Scientist: The target is molybdenum cofactor guanylyltransferase from a gammaproteobacterium, and the binder is a 64-residue minibinder.

Target sequence: MKPTEITGLILAGGRGTRIGGRDKGLVNLHGVPLVSHVADRIRPHVEGLLVSCNRNETSYAKLGFDTVIDHTADFAGPLAGIDASVERVHTPCVFCCPCDMPFIPDDVVPRLHAALTPGRDVVYVHDGERAQPLVCLIRTRAIRSIRPYLDGGGRSVLGWMDDIAAAELRWQNAAGNDGPFVNLNRPEDFMP

Starting binder: MSREELEEQYQMYLSRYQKAKVGKKESQANPSYSPRTKRRFRIYYEDWIAYLERKLRRLAEALQ

A model of the two together, with the target as the first chain:
């Protein structure tokens, strides 16, 4: 797939309660914010890049990011961030990932794209032990189903994906703290 | 792309390259990191530095 067919969306919303309320995307890893580590890995594979945040939009803008504000308030979860992006996306597909996965594979986007066959609405990663549904490639038209799902009381990403044509891409030997899909909550505390 | 745009991109990637080299050094010097964690960051930064070096070389060639 050509980069002009995919918009990247980095999910930076959340309470940050495990890091004292700090915004995870702005936590530095060796002097560089986590969001920037992730963005640098993804940017070659996407036409444009958006950061979904519910706070600190000025800080993300100072880092050079286009931001999308989650308007649903009160931490409605990552689906609210994806839903909020829909009016800013002009490509047929959206790649989503969390802001705190600095080890995300640089080939994740093209591999998800190869797995997004006709008749599928979304492909998400499975790391061999658990689903990683926030690492996914979504056909933009399928995002419209998020709002009704949320309005009906749904919150879980996999629950929303059960309502559409979802497929799983299994990543070999990718589970655990040594895997590429680890969330890095406090980089200085990352010790096996 | 104009020459001015190429020069701006070159400076941007040069800055990222310099930060990556510092990040590599910091990751290898961190006393809280196990040898496995240090090896993981070394691979991470070596791959990223290699990408940035290729990008910088292509931009330098375009500026000639």
């Amino acid at each position: 797939m050509k980069p002009t067919e995919i918009t990247g969306l980095i999910l930076a919303g959340g309470r940050g309660t495990r890091i004292g309320g700090r915004d995870k995307g702005l936590v530095n890893l060796h002097g560089v914010p986590l969001v920037s580590h992730v963005a640098d890995r993804i940017r070659p594979h996407v036409e444009g890049l958006l950061v979904s945040c519910n706070r600190n939009e000025t800080s993300y803008a100072k880092l050079g990011f286009d931001t999308v504000i989650d308007h649903t308030a009160d931490f409605a979860g990552p689906l609210a961030g994806i839903d909020a992006s829909v009016e800013r996306v002009h490509t047929p597909c959206v790649f989503c990932c969390p802001c705190d996965m600095p080890f995300i594979p640089d080939d994740v986007v093209p591999r998800l794209h190869a797995a997004l066959t006709p008749g599928r609405d979304v492909v998400y990663v499975h790391d061999g032990e658990r689903a990683q549904p926030l690492v996914c490639l979504i056909r933009t038209r399928a995002i419209r189903s998020i709002r009704p799902y949320l309005d009906g009381g749904g919150r879980s990403v996999l629950g929303w994906m059960d309502d559409i044509a979802a497929a799983e891409l299994r990543w070999q030997n990718a589970a655990g703290n040594d895997g590429p899909f680890v969330n890095l909550n406090r980089p200085e505390d990352f010790m096996p | 792309m104009s020459r001015e745009e190429l020069e701006e991109q070159y400076q941007m990637y040069l800055s990222r390259y310099q930060k990556a080299k510092v990040g590599k050094k910091e990751s290898q010097a961190n006393p809280s990191y196990s040898p496995r964690t240090k090896r993981r960051f070394r691979i991470y930064y070596e791959d990223w530095i290699a990408y940035l070096e290729r990008k910088l070389r292509r931009l330098a060639e375009a500026l000639q």

What does the site look like?

Colleague: It combines a target helix bearing His37, Asp40, Arg41 and Arg43 with loops around His30 and Phe103 and an acidic stretch near the C-terminus. The binder meets it with two helices and their connecting loop. Every structure and outcome here is predicted by a model, with no binding measurements behind it.

Scientist: What does Y45T do to the starting design?

Colleague: The calculation strongly disfavors it. Tyr45, on the binder's second helix, hydrogen-bonds to the target's His30 and rests against both His30 and His37. Threonine is probably too short to do either. The model cannot place this variant reliably, so the starting design remains the parent, on which further mutations are made.

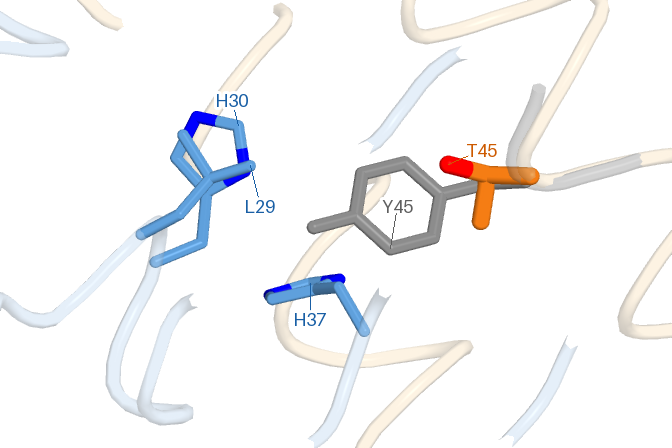
Y45T, overlaid on the parent's pose near target Leu29, His30 and His37, with the old side chain gray, the new one orange and target residues blue. These views use one predicted model apiece and draw its polar contacts as dashes; some don't hold up in repeat predictions, and the text doesn't count them.

Scientist: And Y44H with Y51I, on the same helix?

Colleague: That variant is a better predicted binder and becomes the parent. Like the tyrosine, binder His44 hydrogen-bonds to target His37 and lies against Pro102 and Phe103, but its side chain also hydrogen-bonds to Arg41. Binder Tyr51 only grazes target Pro44, whereas Ile51 leans on Arg41. Elsewhere, binder Asp47 gains a salt bridge to Arg41, Tyr13 a hydrogen bond to target Arg43, and Trp48 contact with target Val32. The smaller residues may let the helix settle better, though neither mutation can be credited alone.

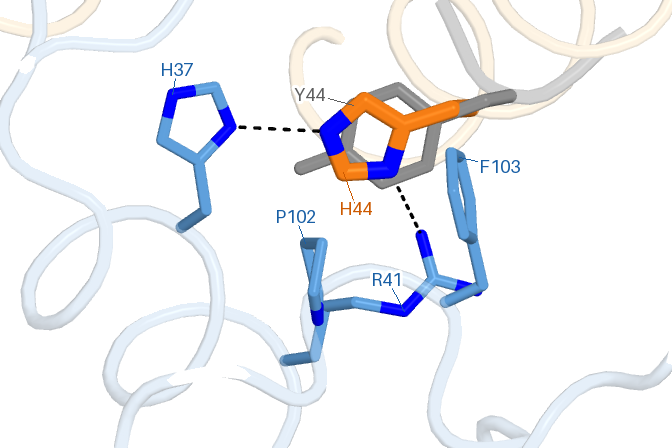
Y44H beside target His37, Arg41, Pro102 and Phe103.

Scientist: What about R16H, on the first helix?

Colleague: By the model it is more likely to bind, and it is carried forward. Binder Arg16 forms a salt bridge with target Asp40, but also brings positive charge close to target Arg43. Histidine, usually neutral, keeps touching Asp40 and hydrogen-bonds to it. Relief from the repulsion seems to outweigh the lost salt bridge.

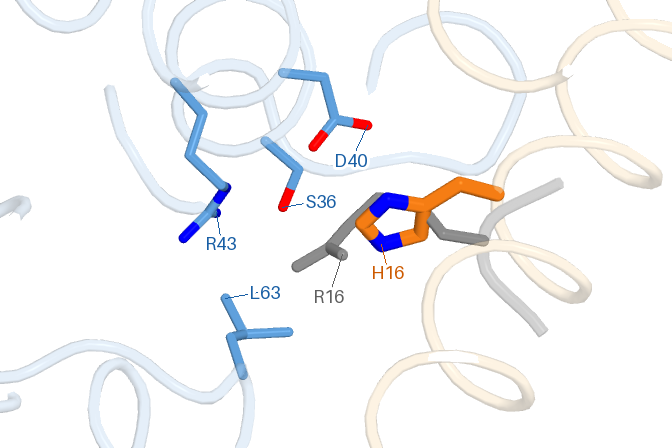
R16H with target Ser36, Asp40, Arg43 and Leu63.

Scientist: How do E26F and T37K fare together?

Colleague: The pair is favored by the calculation, and both join the parent. On the binder's first helix, Glu26 hardly reaches target His30, while Phe26 sits against it. On the second, Thr37 just brushes target Phe190, while Lys37 makes a salt bridge to Asp189. Binder Tyr33 also gains a hydrogen bond to Asp189 and loses contact with target Met191. A ring beside histidine and a positive charge in an acidic region both make chemical sense, but their contributions can't be separated.

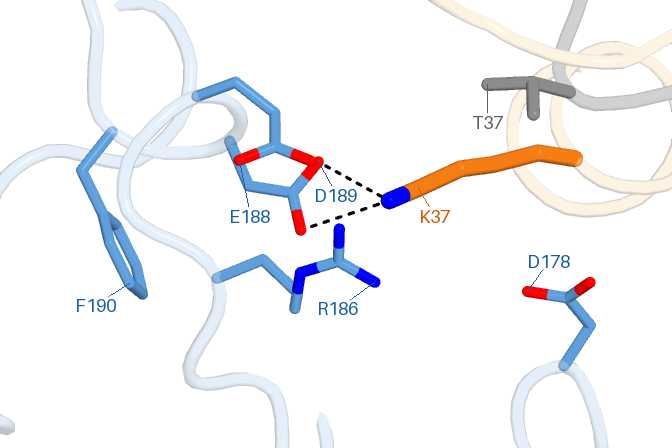
T37K among target Asp178, Arg186, Glu188, Asp189 and Phe190.

Scientist: What happens with Y33L, in the binder's loop?

Colleague: It gives a much better predicted binder, which takes over as parent. Tyr33 hydrogen-bonds to target His30 and Asp189, yet Leu33 only skims Glu188 and Asp189, so its own contacts don't explain the gain. The new contacts are elsewhere: binder Lys19 meets target Gly31, Phe26 reaches target Pro192, and Asn30 hydrogen-bonds to the backbone of Glu188. Perhaps removing the bulky ring lets the neighboring residues fit more closely.

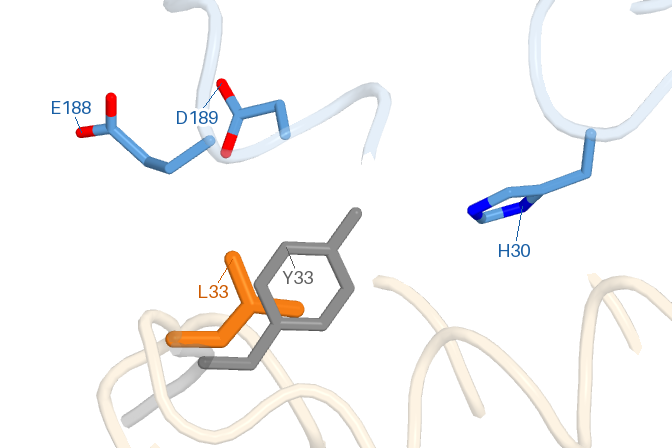
Y33L near target His30, Glu188 and Asp189.

Scientist: Back on the first helix, what does H16K do?

Colleague: Lysine is disfavored, so His16 stays. The histidine touches target Val32 and hydrogen-bonds to Asp40. Lysine forms a salt bridge with Asp40 but, like the original arginine, puts positive charge near target Arg43. Binder Tyr13 also loses its hold on Asp40 and Arg43. Both cations fare worse than histidine, which suggests that the charge next to an acid matters as much as the acid itself.

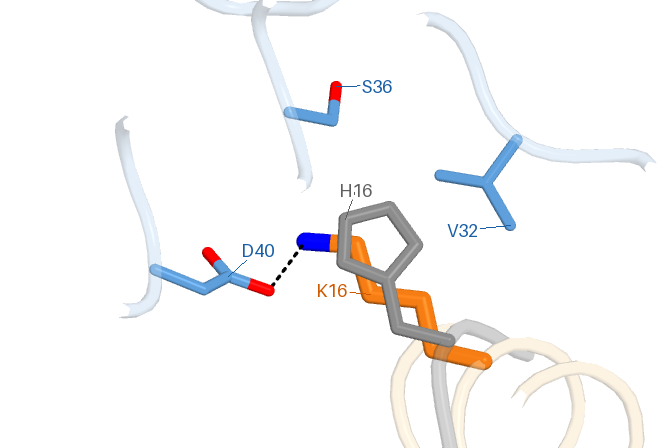
H16K beside target Val32, Ser36 and Asp40.

Scientist: And K19Y combined with F41A?

Colleague: That variant is far less likely to bind, by the model, and is dropped. In the parent, binder Lys19 lies along target Gly31 and Val32, hydrogen-bonding to the Gly31 backbone. Binder Phe41, on the second helix, nestles among target Leu29, His30, Phe103 and Asp189. No trustworthy pose emerges for the variant. Alanine would plausibly leave a cavity, but the tyrosine could also contribute.

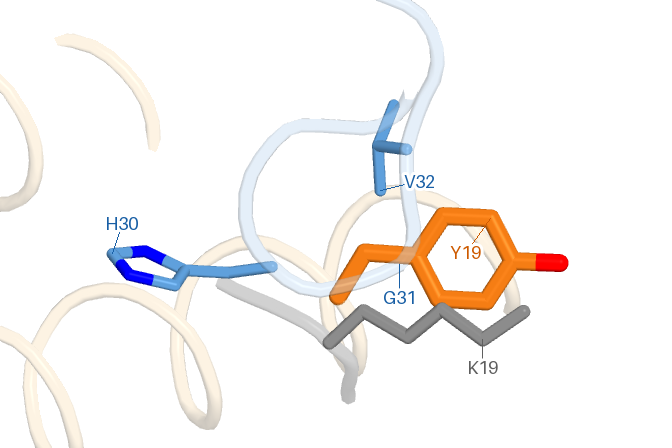
K19Y, overlaid on the parent's pose, with target His30, Gly31 and Val32.

Scientist: What about N30V in the loop?

Colleague: It makes a poorer predicted binder, so the asparagine is kept. Binder Asn30 hydrogen-bonds to the backbone of target Glu188, which valine's side chain cannot do. Val30 touches target Met191 instead, while binder Ser32 loses contact with Glu188 and Phe41 with Asp189. The polar link probably helps hold the loop against the target.

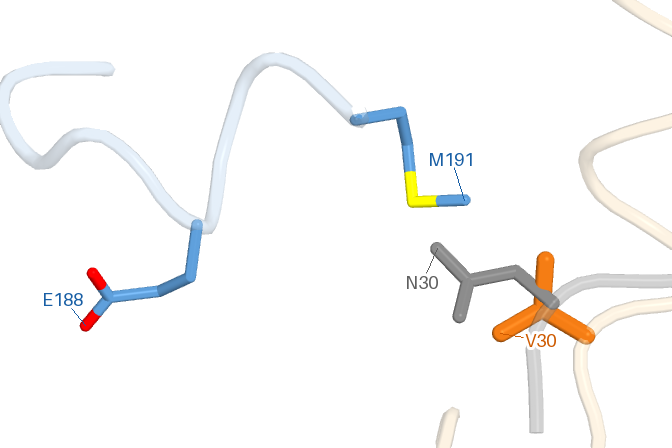
N30V with target Glu188 and Met191.

Scientist: How does R40I compare, on the second helix?

Colleague: The calculation finds little difference, and the parent stands. Binder Arg40 runs along target Phe103, Gly179 and Pro180 and hydrogen-bonds to the Asp178 backbone. Isoleucine gives up that bond but still covers Phe103 and Pro180. Nonpolar contact appears to be enough here.

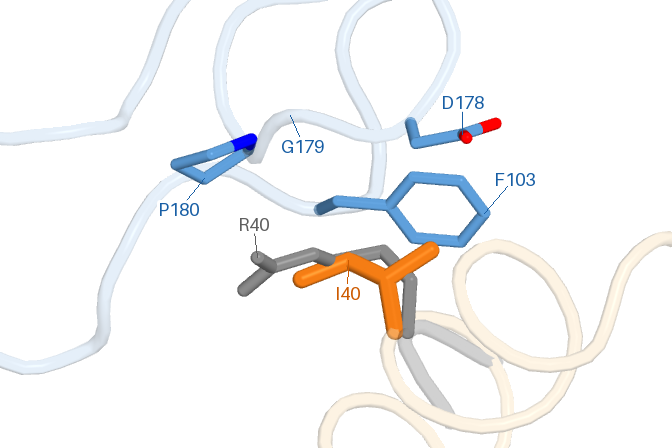
R40I against target Phe103, Asp178, Gly179 and Pro180.

Scientist: And R36A, a turn earlier?

Colleague: It is about as likely to bind as the parent, by the model, and isn't adopted. Binder Arg36 has a salt bridge to target Asp178 and a hydrogen bond to the Asn173 backbone. Alanine merely touches Asp178. Those polar contacts seem to add little, perhaps because water competes for them.

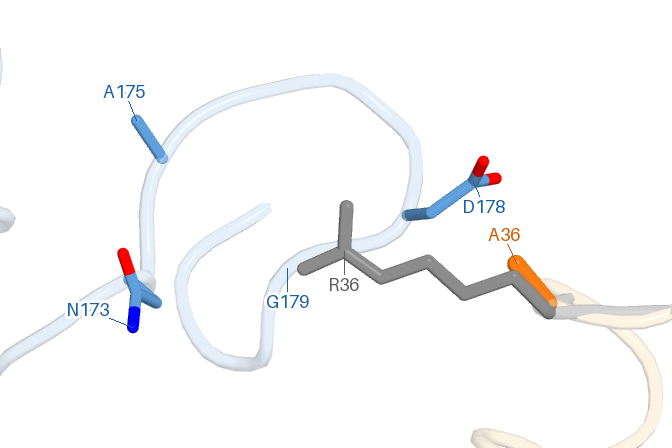
R36A near target Asn173, Ala175, Asp178 and Gly179.

Scientist: What comes of R40V with Y45L?

Colleague: The calculation disfavors the pair, and neither is kept. Binder Val40 touches target Asp178 but leaves Phe103 and Pro180, which arginine and isoleucine both reach. Binder Leu45 still meets target His30, without the tyrosine's hydrogen bond or its contact with His37. The binder shifts, gaining a salt bridge from its Arg54 to target Asp106 while its Asn30 and Ser32 let go of Glu188. Either shorter side chain could be responsible.

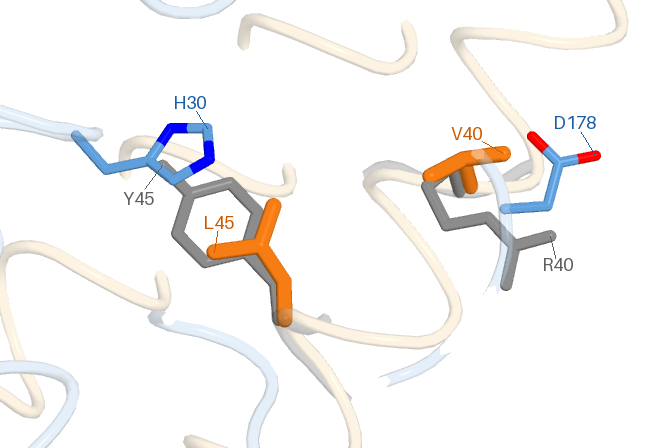
R40V and Y45L with target His30 and Asp178, the old binder overlaid on the new pose.

Scientist: What does F26Y do on the first helix?

Colleague: It is neither favored nor disfavored, so Phe26 remains. Both binder rings rest on target His30 and Pro192, and the added hydroxyl finds no partner on the target. The ring is presumably what counts.

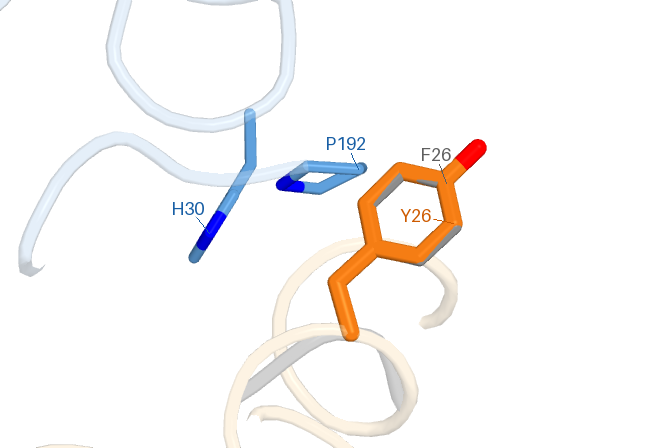
F26Y against target His30 and Pro192.

Scientist: And R36N?

Colleague: That is a comparable predicted binder, leaving the parent unchanged. Binder Asn36 touches target Asp178 without arginine's salt bridge or its bond to Asn173, and nearby binder Ser34 picks up a hydrogen bond to Asp178. As with alanine, the position seems not to need a charge.

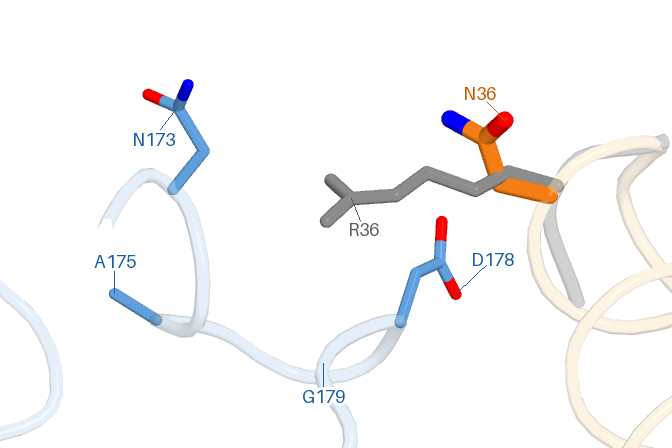
R36N near target Asn173, Ala175, Asp178 and Gly179.

Scientist: How about Y13E together with I43Y?

Colleague: By the model, this variant is less likely to bind, and it is set aside. Binder Tyr13, on the first helix, leans on target Asp40 and hydrogen-bonds to Arg43. Glutamate instead puts negative charge beside Asp40, and binder His16 loses its hydrogen bond to that residue. At binder position 43, on the second helix, either side chain scarcely reaches target Arg41. Repulsion from Glu13 is the likelier cause, though it isn't tested alone.

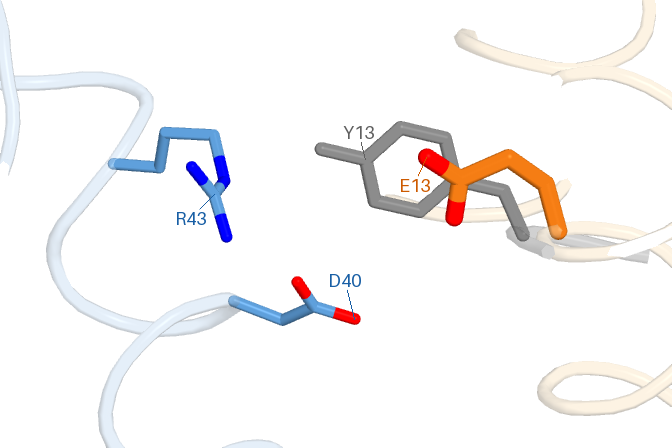
Y13E beside target Asp40 and Arg43.

Scientist: And K19G with Y45F?

Colleague: The result is a much poorer predicted binder, so both parent residues stay. Binder Gly19 lacks the lysine's hydrogen bond to target Gly31 and makes only glancing contact with His30 and Val32. Binder Phe45 still lies against target His30 and His37 but has no hydroxyl to bond with His30, and binder Phe41 loses contact with His30 too. The hydroxyl may matter, but glycine also tends to destabilize helices, so the cause is unresolved.

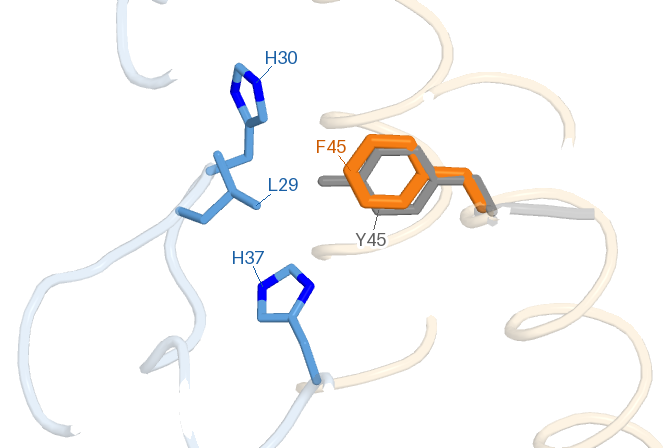
Y45F with target Leu29, His30 and His37.

Scientist: What about F41M and W48K, both on the second helix?

Colleague: They are heavily disfavored by the calculation and are not carried forward. In the parent, binder Phe41 fills the space by target Leu29, His30 and Phe103, while Trp48 covers target Val32, His37 and Asp40 and hydrogen-bonds to Asp40. The variant's position is too uncertain to read contacts from. Flexible chains probably replace these broad rings poorly, and lysine would bring charge into a partly nonpolar patch, but the effects can't be told apart.

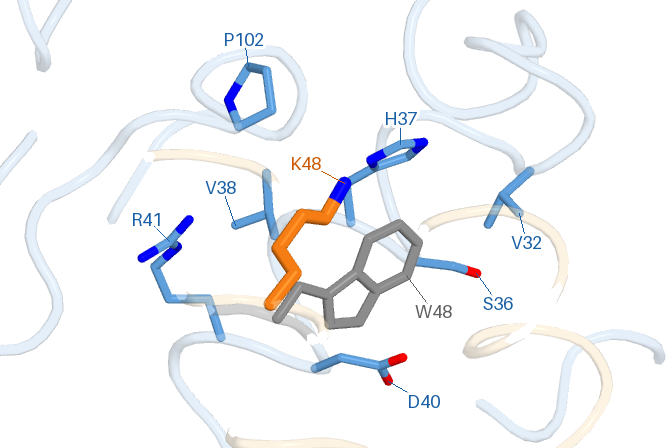
W48K, overlaid on the parent's pose, among target Val32, Ser36, His37, Val38, Asp40, Arg41 and Pro102.

Scientist: How does K37R fare?

Colleague: The model rates it about equally likely to bind, and lysine is retained. Both binder side chains touch target Phe103, hydrogen-bond to the Asn177 backbone and form a salt bridge with Asp189. Arginine adds a salt bridge to Asp178 but comes close to target Arg186, and binder Asp47 loses its salt bridge to target Arg41. The gains and losses may cancel.

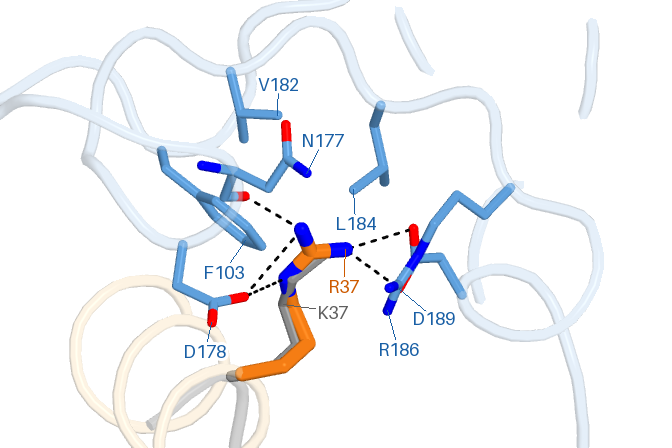
K37R among target Phe103, Asn177, Asp178, Val182, Leu184, Arg186 and Asp189.

Scientist: And K19H?

Colleague: Predicted binding is essentially unchanged, so the parent keeps Lys19. Binder His19 still rests on target Gly31 and Val32, without the hydrogen bond to the Gly31 backbone. That bond therefore looks dispensable, at least when the packing is preserved.

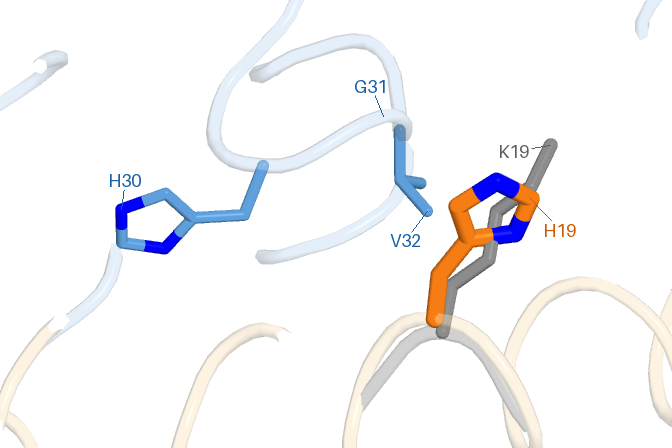
K19H beside target His30, Gly31 and Val32.

Scientist: Which design comes out best overall?

Colleague: The one carrying R16H, E26F, Y33L, T37K, Y44H and Y51I. It is a far better predicted binder than the starting design, and the model is confident of its interface.

Its sequence is: MSREELEEQYQMYLSHYQKAKVGKKFSQANPSLSPRKKRRFRIHYEDWIAILERKLRRLAEALQ

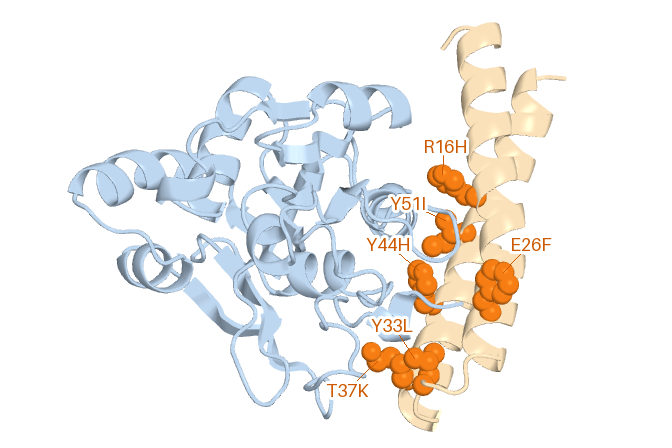
The whole final complex, with the target pale blue, the binder pale orange and side chains that differ from the start as orange spheres.

Scientist: So what does this target want from a binder?

Colleague: The predictions favor an aromatic core on the binder's second helix: Phe41 against target Leu29, His30 and Phe103, Tyr45 against His30 and His37, and Trp48 over Val32 and Asp40. Only Tyr45 is changed in isolation, so the case for the other two is less direct. Beside them, binder His44 and Asp47 offer polar partners to target Arg41.

On the binder's first helix, the model favors Tyr13 and His16 facing target Asp40 and Arg43, and accepts either phenylalanine or tyrosine at 26. In the binder's loop, it prefers Asn30 to valine and strongly prefers Leu33 to tyrosine. Lysine or arginine at binder position 37 suits target Asp189. Binder position 36 is tolerant, while 19 accepts histidine and 40 isoleucine, each preserving much of the packing.

The predictions argue against shrinking the core rings, putting a cation at binder position 16 near target Arg43 and, less certainly, placing an acid at 13 near target Asp40. They favor close fit and compatible neighboring charges over simply adding salt bridges.